The starting design is a 63-residue helical minibinder against the protein THEM6 from Pteriomorphia.

Target sequence: MLTKSTSLFEESIFYGICFTTDLDFMIHMNNARYLRDCDFARFKFWIESKAWQMGQKLGAKMSNAGNNIRYRRSLQLFDIYKIKTKLVYWDDRSFYLEQQFIRTRDDFVCAVNIVKQTMVGCSPALLIEKLSGEQSEPVLTEELKCLLQSWQLSSERLRQSS

Starting binder sequence: MSYEVKQVIFAIMNAAEEDGIDPVDALEAFLNWFISNGDSSYQKSLEKALRASIEIVKEKEKQ

Co-folded model of the target and the binder:
Amino acid sequence: MLTKSTSLFEESIFYGICFTTDLDFMIHMNNARYLRDCDFARFKFWIESKAWQMGQKLGAKMSNAGNNIRYRRSLQLFDIYKIKTKLVYWDDRSFYLEQQFIRTRDDFVCAVNIVKQTMVGCSPALLIEKLSGEQSEPVLTEELKCLLQSWQLSSERLRQSS
Amino acid sequence: MSYEVKQVIFAIMNAAEEDGIDPVDALEAFLNWFISNGDSSYQKSLEKALRASIEIVKEKEKQ
Repeated sequence: MLTKSTSLFEESIFYGICFTTDLDFMIHMNNARYLRDCDFARFKFWIESKAWQMGQKLGAKMSNAGNNIRYRRSLQLFDIYKIKTKLVYWDDRSFYLEQQFIRTRDDFVCAVNIVKQTMVGCSPALLIEKLSGEQSEPVLTEELKCLLQSWQLSSERLRQSS
Repeated sequence: MSYEVKQVIFAIMNAAEEDGIDPVDALEAFLNWFISNGDSSYQKSLEKALRASIEIVKEKEKQ
């Protein structure tokens, strides 16, 4: 809906069409394009949920702190797809979003990105409380727990190697 | 302006309408935020589109 806001806990839909300006015989969506479109889909998500507006009121900033993207099938030239963006977890500093690239002709999930966005100036819990009026509790799936542990281990290794 | 960029701009304008905020003010607020948080030199197309959209909406408001 063009004028309907969404809650922070609803999915946001972002549409795309696989185009290329490269006229050679590349018929696949460029991998860098996936991440760029994920950025735009997240901007749409944050605006539609009013989280961006509330963050501005609270003096908060958000930055992209990591992506974990998995490609399952290539999107082909002229494929129409949608990106479903969904808040899946938060901790004391960061939101974690899942972004699925869904090919519209058969609803196949062609790619999945898990994104970490870190807040400065306000905690995720405070932002959620201001938007919903209540404190929500996140649900940590085993899949996400493993990913977060992997990121933590990598960070610990990189700190120790100095 | 690409279809992907238009969706961000339309989201800003729709949110402004819902909140009773001048769409130029909303677009400018987002542009200023985007620039100040910009690690994203590769996303200069969004910046250009925001600036263009601001001018287009300003022209329509004069009429």

All structures and binding effects described here come from computation, not from laboratory measurement.

The binder's three helices gather around the target's Phe40, Phe43, Ile47 and Trp52. Its first helix also reaches the target strand carrying Phe14 and Tyr15, and forms salt bridges with target Arg33 and Lys50. Each variant edits the binder and is compared with the parent, the best design so far.

Where does the F30V variant land relative to the parent? Far below it in predicted binding. Binder Phe30, on the second helix, lies against target Phe43, Ile47 and Trp52, whereas the valine variant cannot be placed reliably. Valine is probably too small to span this hydrophobic patch.

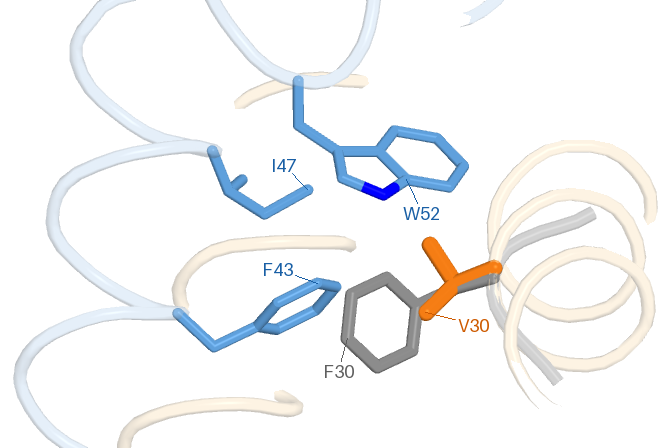
F30V beside target Phe43, Ile47 and Trp52, with the old side chain gray, the new one orange and target residues blue. These views use one predicted model apiece and draw its polar contacts as dashes; the text follows the consensus of the predictions, so the two can differ.

Is the E18L version a better binder than the parent? No, it is predicted to be much poorer. Binder Glu18, on the first helix, forms a salt bridge with target Lys50. Leucine offers neither charge nor hydrogen bonds, which may explain why no dependable binding arrangement emerges.

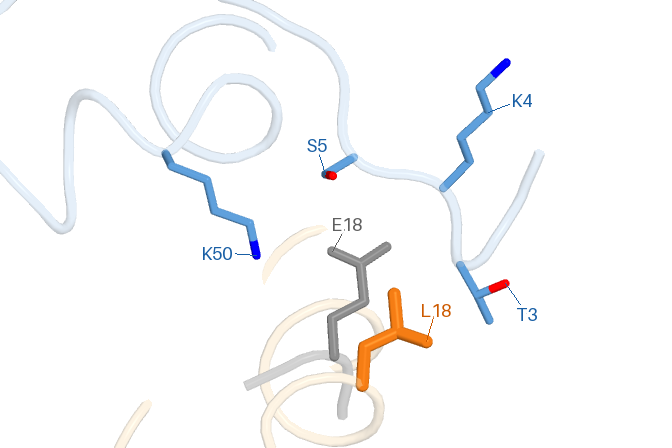
E18L laid onto the parent's pose, near target Lys4, Ser5 and Lys50.

Does A15V make the binder weaker? No, it is predicted to be stronger. Ala15, on the binder's first helix, only grazes target Ile47, Lys50 and Gln53. Valine rests against Ile47 and Lys50, plausibly filling spare room. Meanwhile binder Glu4 gains a salt bridge with target Arg36, and binder Glu18 loses its bridge to Lys50. This variant becomes the parent.

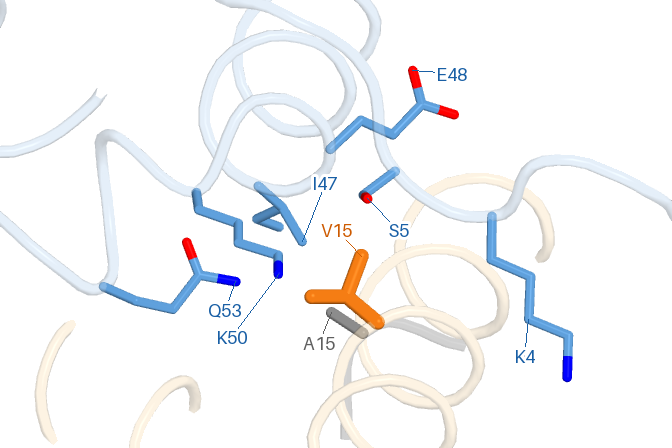
A15V beside target Ile47, Lys50 and Gln53.

If the binder carried L46F, would binding get stronger? Yes, it is expected to, and the edit is carried forward. On the binder's third helix, both leucine and phenylalanine contact target Phe40 and Phe43. The larger ring probably fits these aromatic partners more fully, and the gain comes even though binder Glu4 loses its bridge to target Arg36.

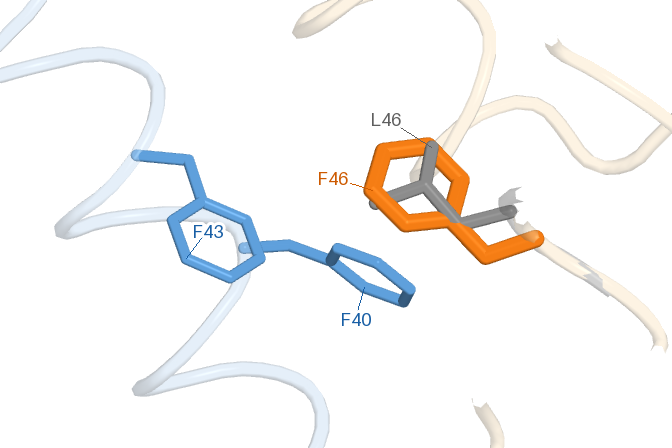
L46F beside target Phe40 and Phe43.

How would Y42A change the interaction? It would greatly weaken predicted binding. Binder Tyr42, on the third helix, lies against target Arg36, Asp39 and Phe40 and hydrogen-bonds to Asp39. Alanine removes both ring and hydroxyl, the likely reason the variant finds no convincing position.

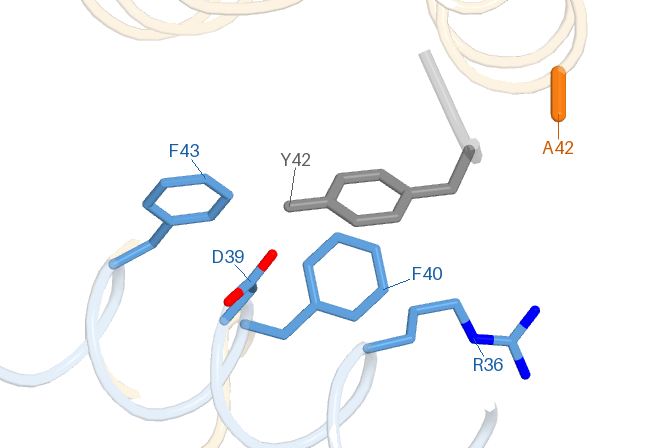
Y42A laid onto the parent's pose, near target Arg36, Asp39 and Phe40.

Where does Y3L stand against the parent? Far below it in modelled binding. Binder Tyr3, at the start of the first helix, rests on target Tyr15. With leucine the placement becomes uncertain, so there are no trustworthy new contacts to explain the drop.

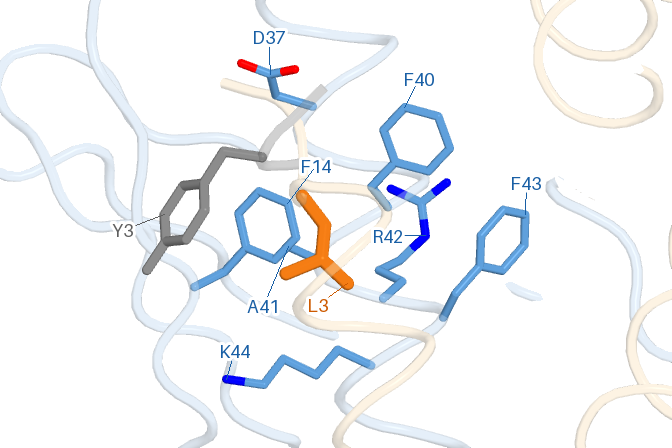
Y3L laid onto the parent's pose, with target Phe14, Asp37 and Phe40 among the residues drawn.

Is the Y3T version a better binder? No, it is computed to be far poorer. Small, polar threonine replaces the ring that meets target Tyr15, and again no reliable complex results. This particular parent may depend on that aromatic contact.

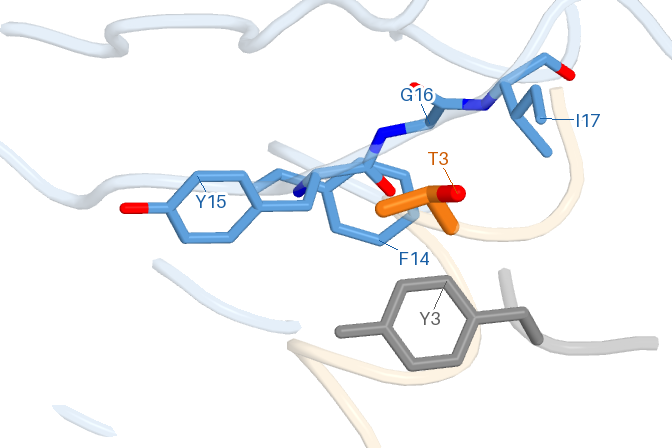
Y3T laid onto the parent's pose, near target Phe14, Tyr15 and Gly16.

Does F46M weaken binding? No, the two are predicted to be about equivalent, so phenylalanine stays. Flexible, hydrophobic methionine keeps the contacts with target Phe40 and Phe43. Binder Tyr42 also picks up Phe43, perhaps making up for the missing ring.

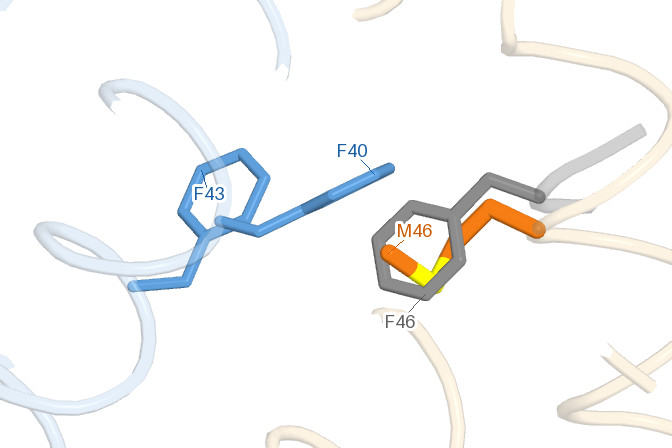
F46M beside target Phe40 and Phe43.

With S36D, would binding get stronger? No, it is expected to weaken sharply. Neither serine nor aspartate at this site on the binder's second helix holds a lasting contact with the target, yet the binder shifts position. The contacts do not explain the loss.

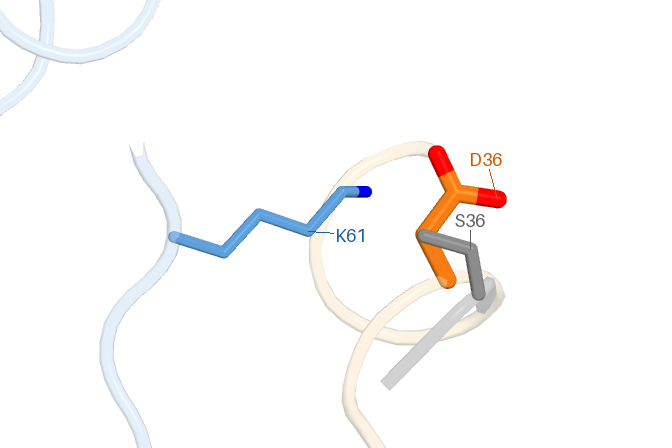
S36D shown with target Lys61.

How would F30K affect the interaction? It would weaken it greatly in the model. Of the three target residues that binder Phe30 meets, lysine keeps only Trp52. Binder Trp33 also loses target Phe43, and binder Tyr42 loses target Phe40. A new hydrogen bond from binder Asn37 to target Lys61 does not compensate. Together with F30V, this suggests the site needs both bulk and hydrophobicity.

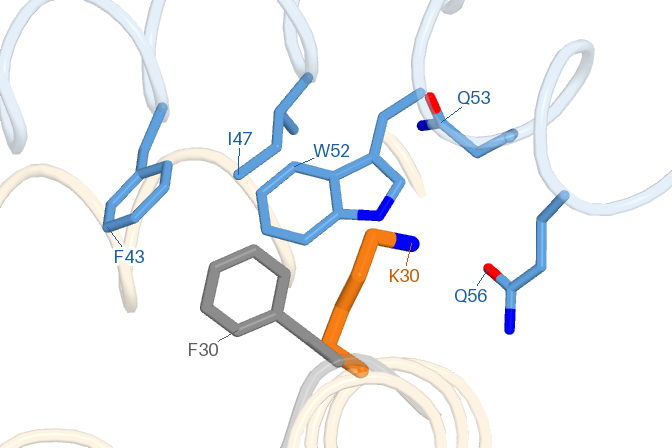
F30K beside target Phe43, Ile47 and Trp52.

Where does the E18N variant land? Far below the parent in predicted binding. By now binder Glu18 hydrogen-bonds to target Ser5, including its backbone, while the shorter, neutral asparagine holds no stable contact. Binder Glu4 regains target Arg36, and the backbone of binder Ala29 hydrogen-bonds to target Gln56, but neither offsets the loss. As with E18L, glutamate's charge and reach seem hard to replace.

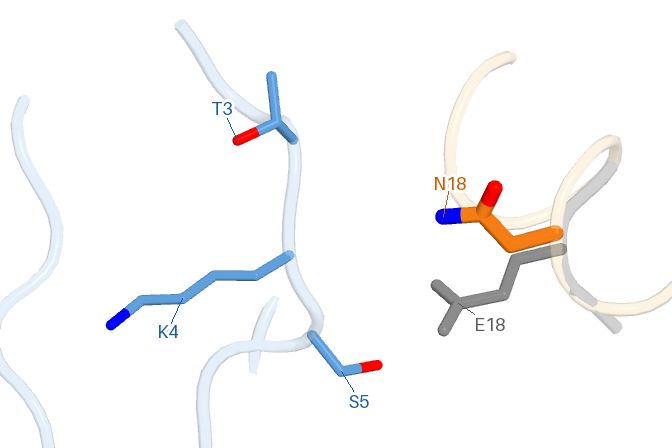
E18N beside target Thr3, Lys4 and Ser5.

Is a variant combining Y3L, V5Q and A29S a better binder? Yes, it is predicted to be better, and it becomes the parent. On the first helix, binder Leu3 meets target Gly16 instead of Tyr15, and Gln5 keeps valine's contact with target Phe40. On the second, Ser29 only brushes target Trp52, as alanine did. Binder Glu4 gains the bridge to target Arg36, and binder Tyr42 gains target Phe43. No single edit can take the credit, but Y3L was strongly disfavored alone, so its effect evidently depends on its companions.

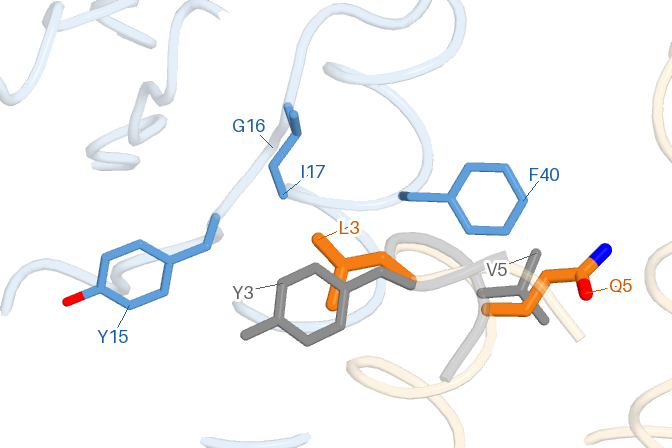
Y3L and V5Q beside target Tyr15, Gly16 and Phe40.

Does L3M make this a weaker binder? No, it is modelled as roughly equivalent, and leucine stays. The longer methionine reaches target Tyr15 as well as Gly16, but the added contact brings no clear benefit.

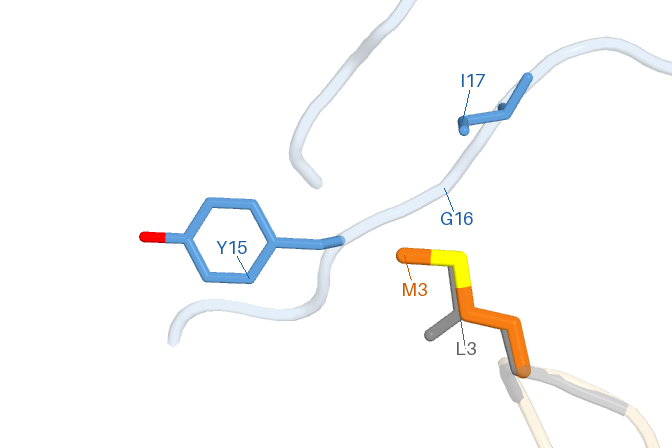
L3M beside target Tyr15, Gly16 and Ile17.

If the binder carried L3S, would binding strengthen? No, it is expected to stay about the same, and the parent is unchanged. Serine gives up target Gly16 and only skims Tyr15. Binder position 3, so sensitive earlier, appears to contribute little in this background.

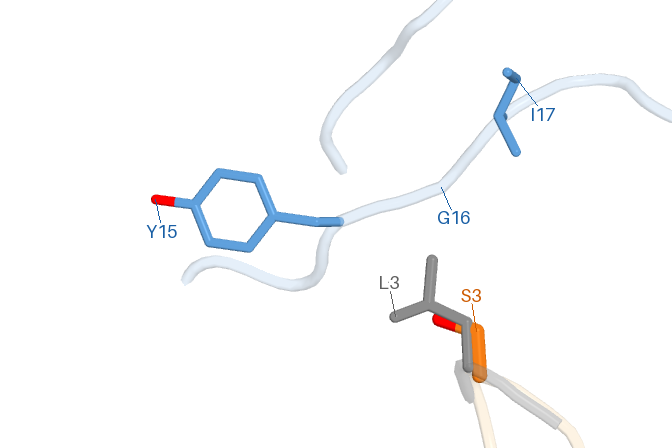
L3S beside target Tyr15, Gly16 and Ile17.

How would E4F, F10G and N14E together change the interaction? They would weaken predicted binding. All lie on the binder's first helix. Phe4 keeps contact with target Phe14, Arg36 and Phe40, adds Gly16, and touches Asp37 without glutamate's like-charge clash, but it forfeits the salt bridges to Arg33 and Arg36. Position 10 has no lasting target contact either way, though glycine can destabilize a helix. Glu14 loses asparagine's faint touch on target Lys4, and binder Glu18 loses a hydrogen bond to target Ser5. The lost bridges are a plausible cause, but the edits cannot be separated.

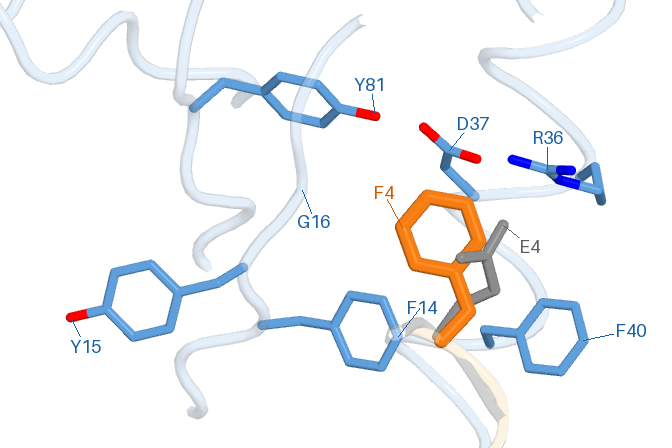
E4F beside target Phe14, Arg36, Asp37 and Phe40.

Where does V15A fall relative to the parent? On par in computed binding, so valine remains. Binder Val15 contacts target Ser5, Ile47 and Lys50, while alanine keeps only Lys50. Valine helped earlier, so the interface may now rely less on this spot.

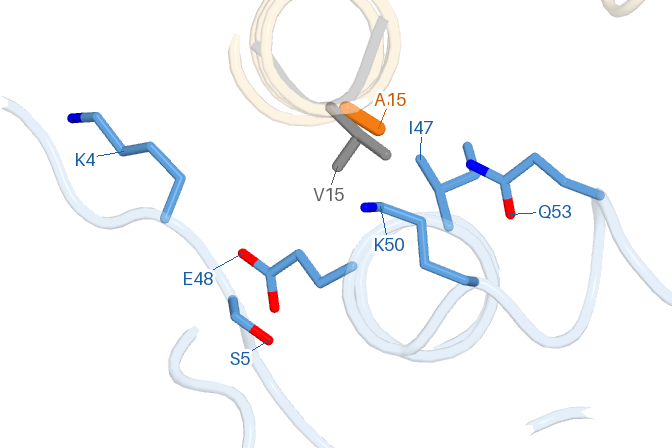
V15A beside target Ser5, Ile47 and Lys50.

Is F46M, made in the current parent, a better binder? No, it is predicted to be poorer. This time methionine keeps target Phe40 but loses Phe43. It held both when it matched phenylalanine, which suggests that bridging the pair is what counts.

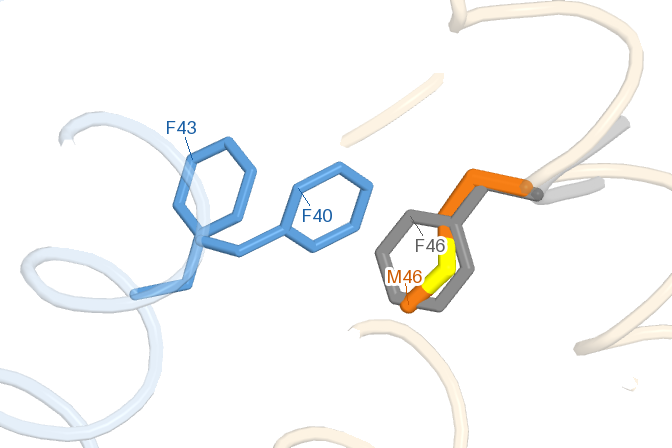
F46M in the current parent, beside target Phe40 and Phe43.

Does Y42F make the binder weaker? Yes, far weaker by prediction, with no credible placement on the target. Binder Tyr42 contacts target Arg36, Asp39, Phe40 and Phe43, and phenylalanine lacks only its hydroxyl. That points to the hydrogen bond with Asp39 as an anchor, consistent with Y42A.

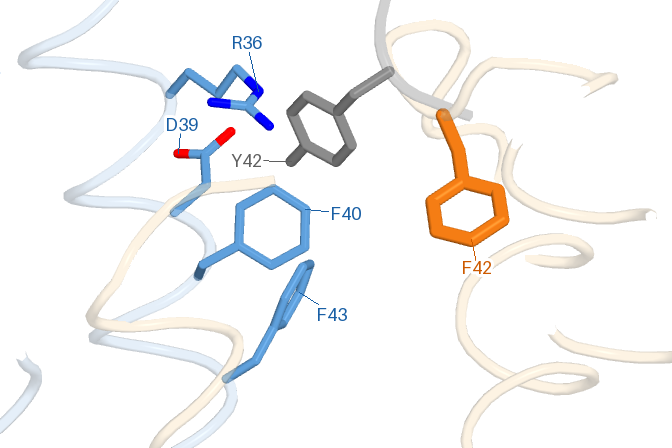
Y42F laid onto the parent's pose, near target Arg36, Asp39, Phe40 and Phe43.

With I12K, Y42T and F46M together, would binding get stronger? No, it is expected to weaken greatly, and the complex cannot be modelled with confidence. Lysine puts a charge where Ile12, on the binder's first helix, meets target Ile47. Threonine probably cannot reach target Asp39 as tyrosine does, and methionine replaces the ring against target Phe40 and Phe43. Any of these could contribute.

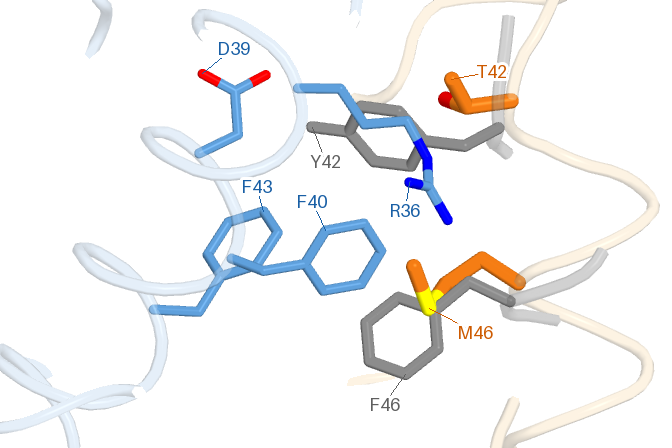
Y42T and F46M laid onto the parent's pose, near target Asp39, Phe40 and Phe43.

The best design overall carries Y3L, V5Q, A15V, A29S and L46F. It is predicted to bind far better than the starting design, and its interface is modelled with confidence.

Final binder sequence: MSLEQKQVIFAIMNVAEEDGIDPVDALESFLNWFISNGDSSYQKSFEKALRASIEIVKEKEKQ

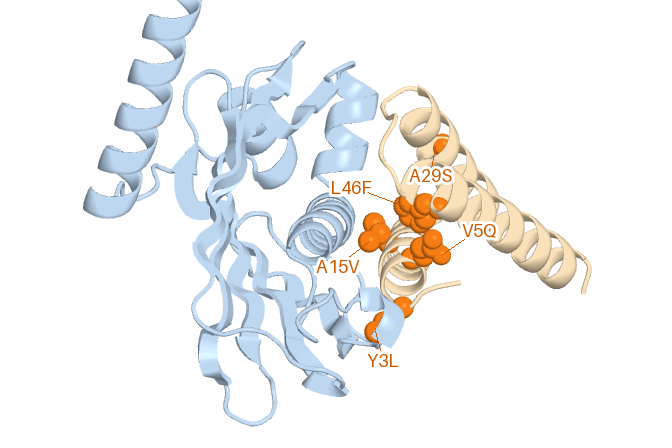
The whole final complex, with the target pale blue, the binder pale orange and the side chains that differ from the start as orange spheres.

For this target, the predictions favor large hydrophobic side chains over its Phe40, Phe43, Ile47 and Trp52. Binder Phe30 is central, and phenylalanine is the most dependable choice tried at position 46. Binder Val8, Ile12, Trp33 and Phe34 complete the patch, though none is tested alone.

Around this patch, the predictions favor specific polar partners: binder Tyr42 with its hydroxyl for target Asp39, and binder Glu18 for target Ser5. Binder Glu4 also looks worth keeping for target Arg33 and Arg36, on less direct evidence. Untested contacts include binder Gln7 with the backbone of target Tyr15 and binder Asp19 with target Lys50.

Binder positions 3 and 15 tolerate smaller side chains in the final background, though both matter in earlier ones. The predictions argue against a small or charged residue at binder position 30, leucine or asparagine at 18, aspartate at 36, and giving up the tyrosine at 42.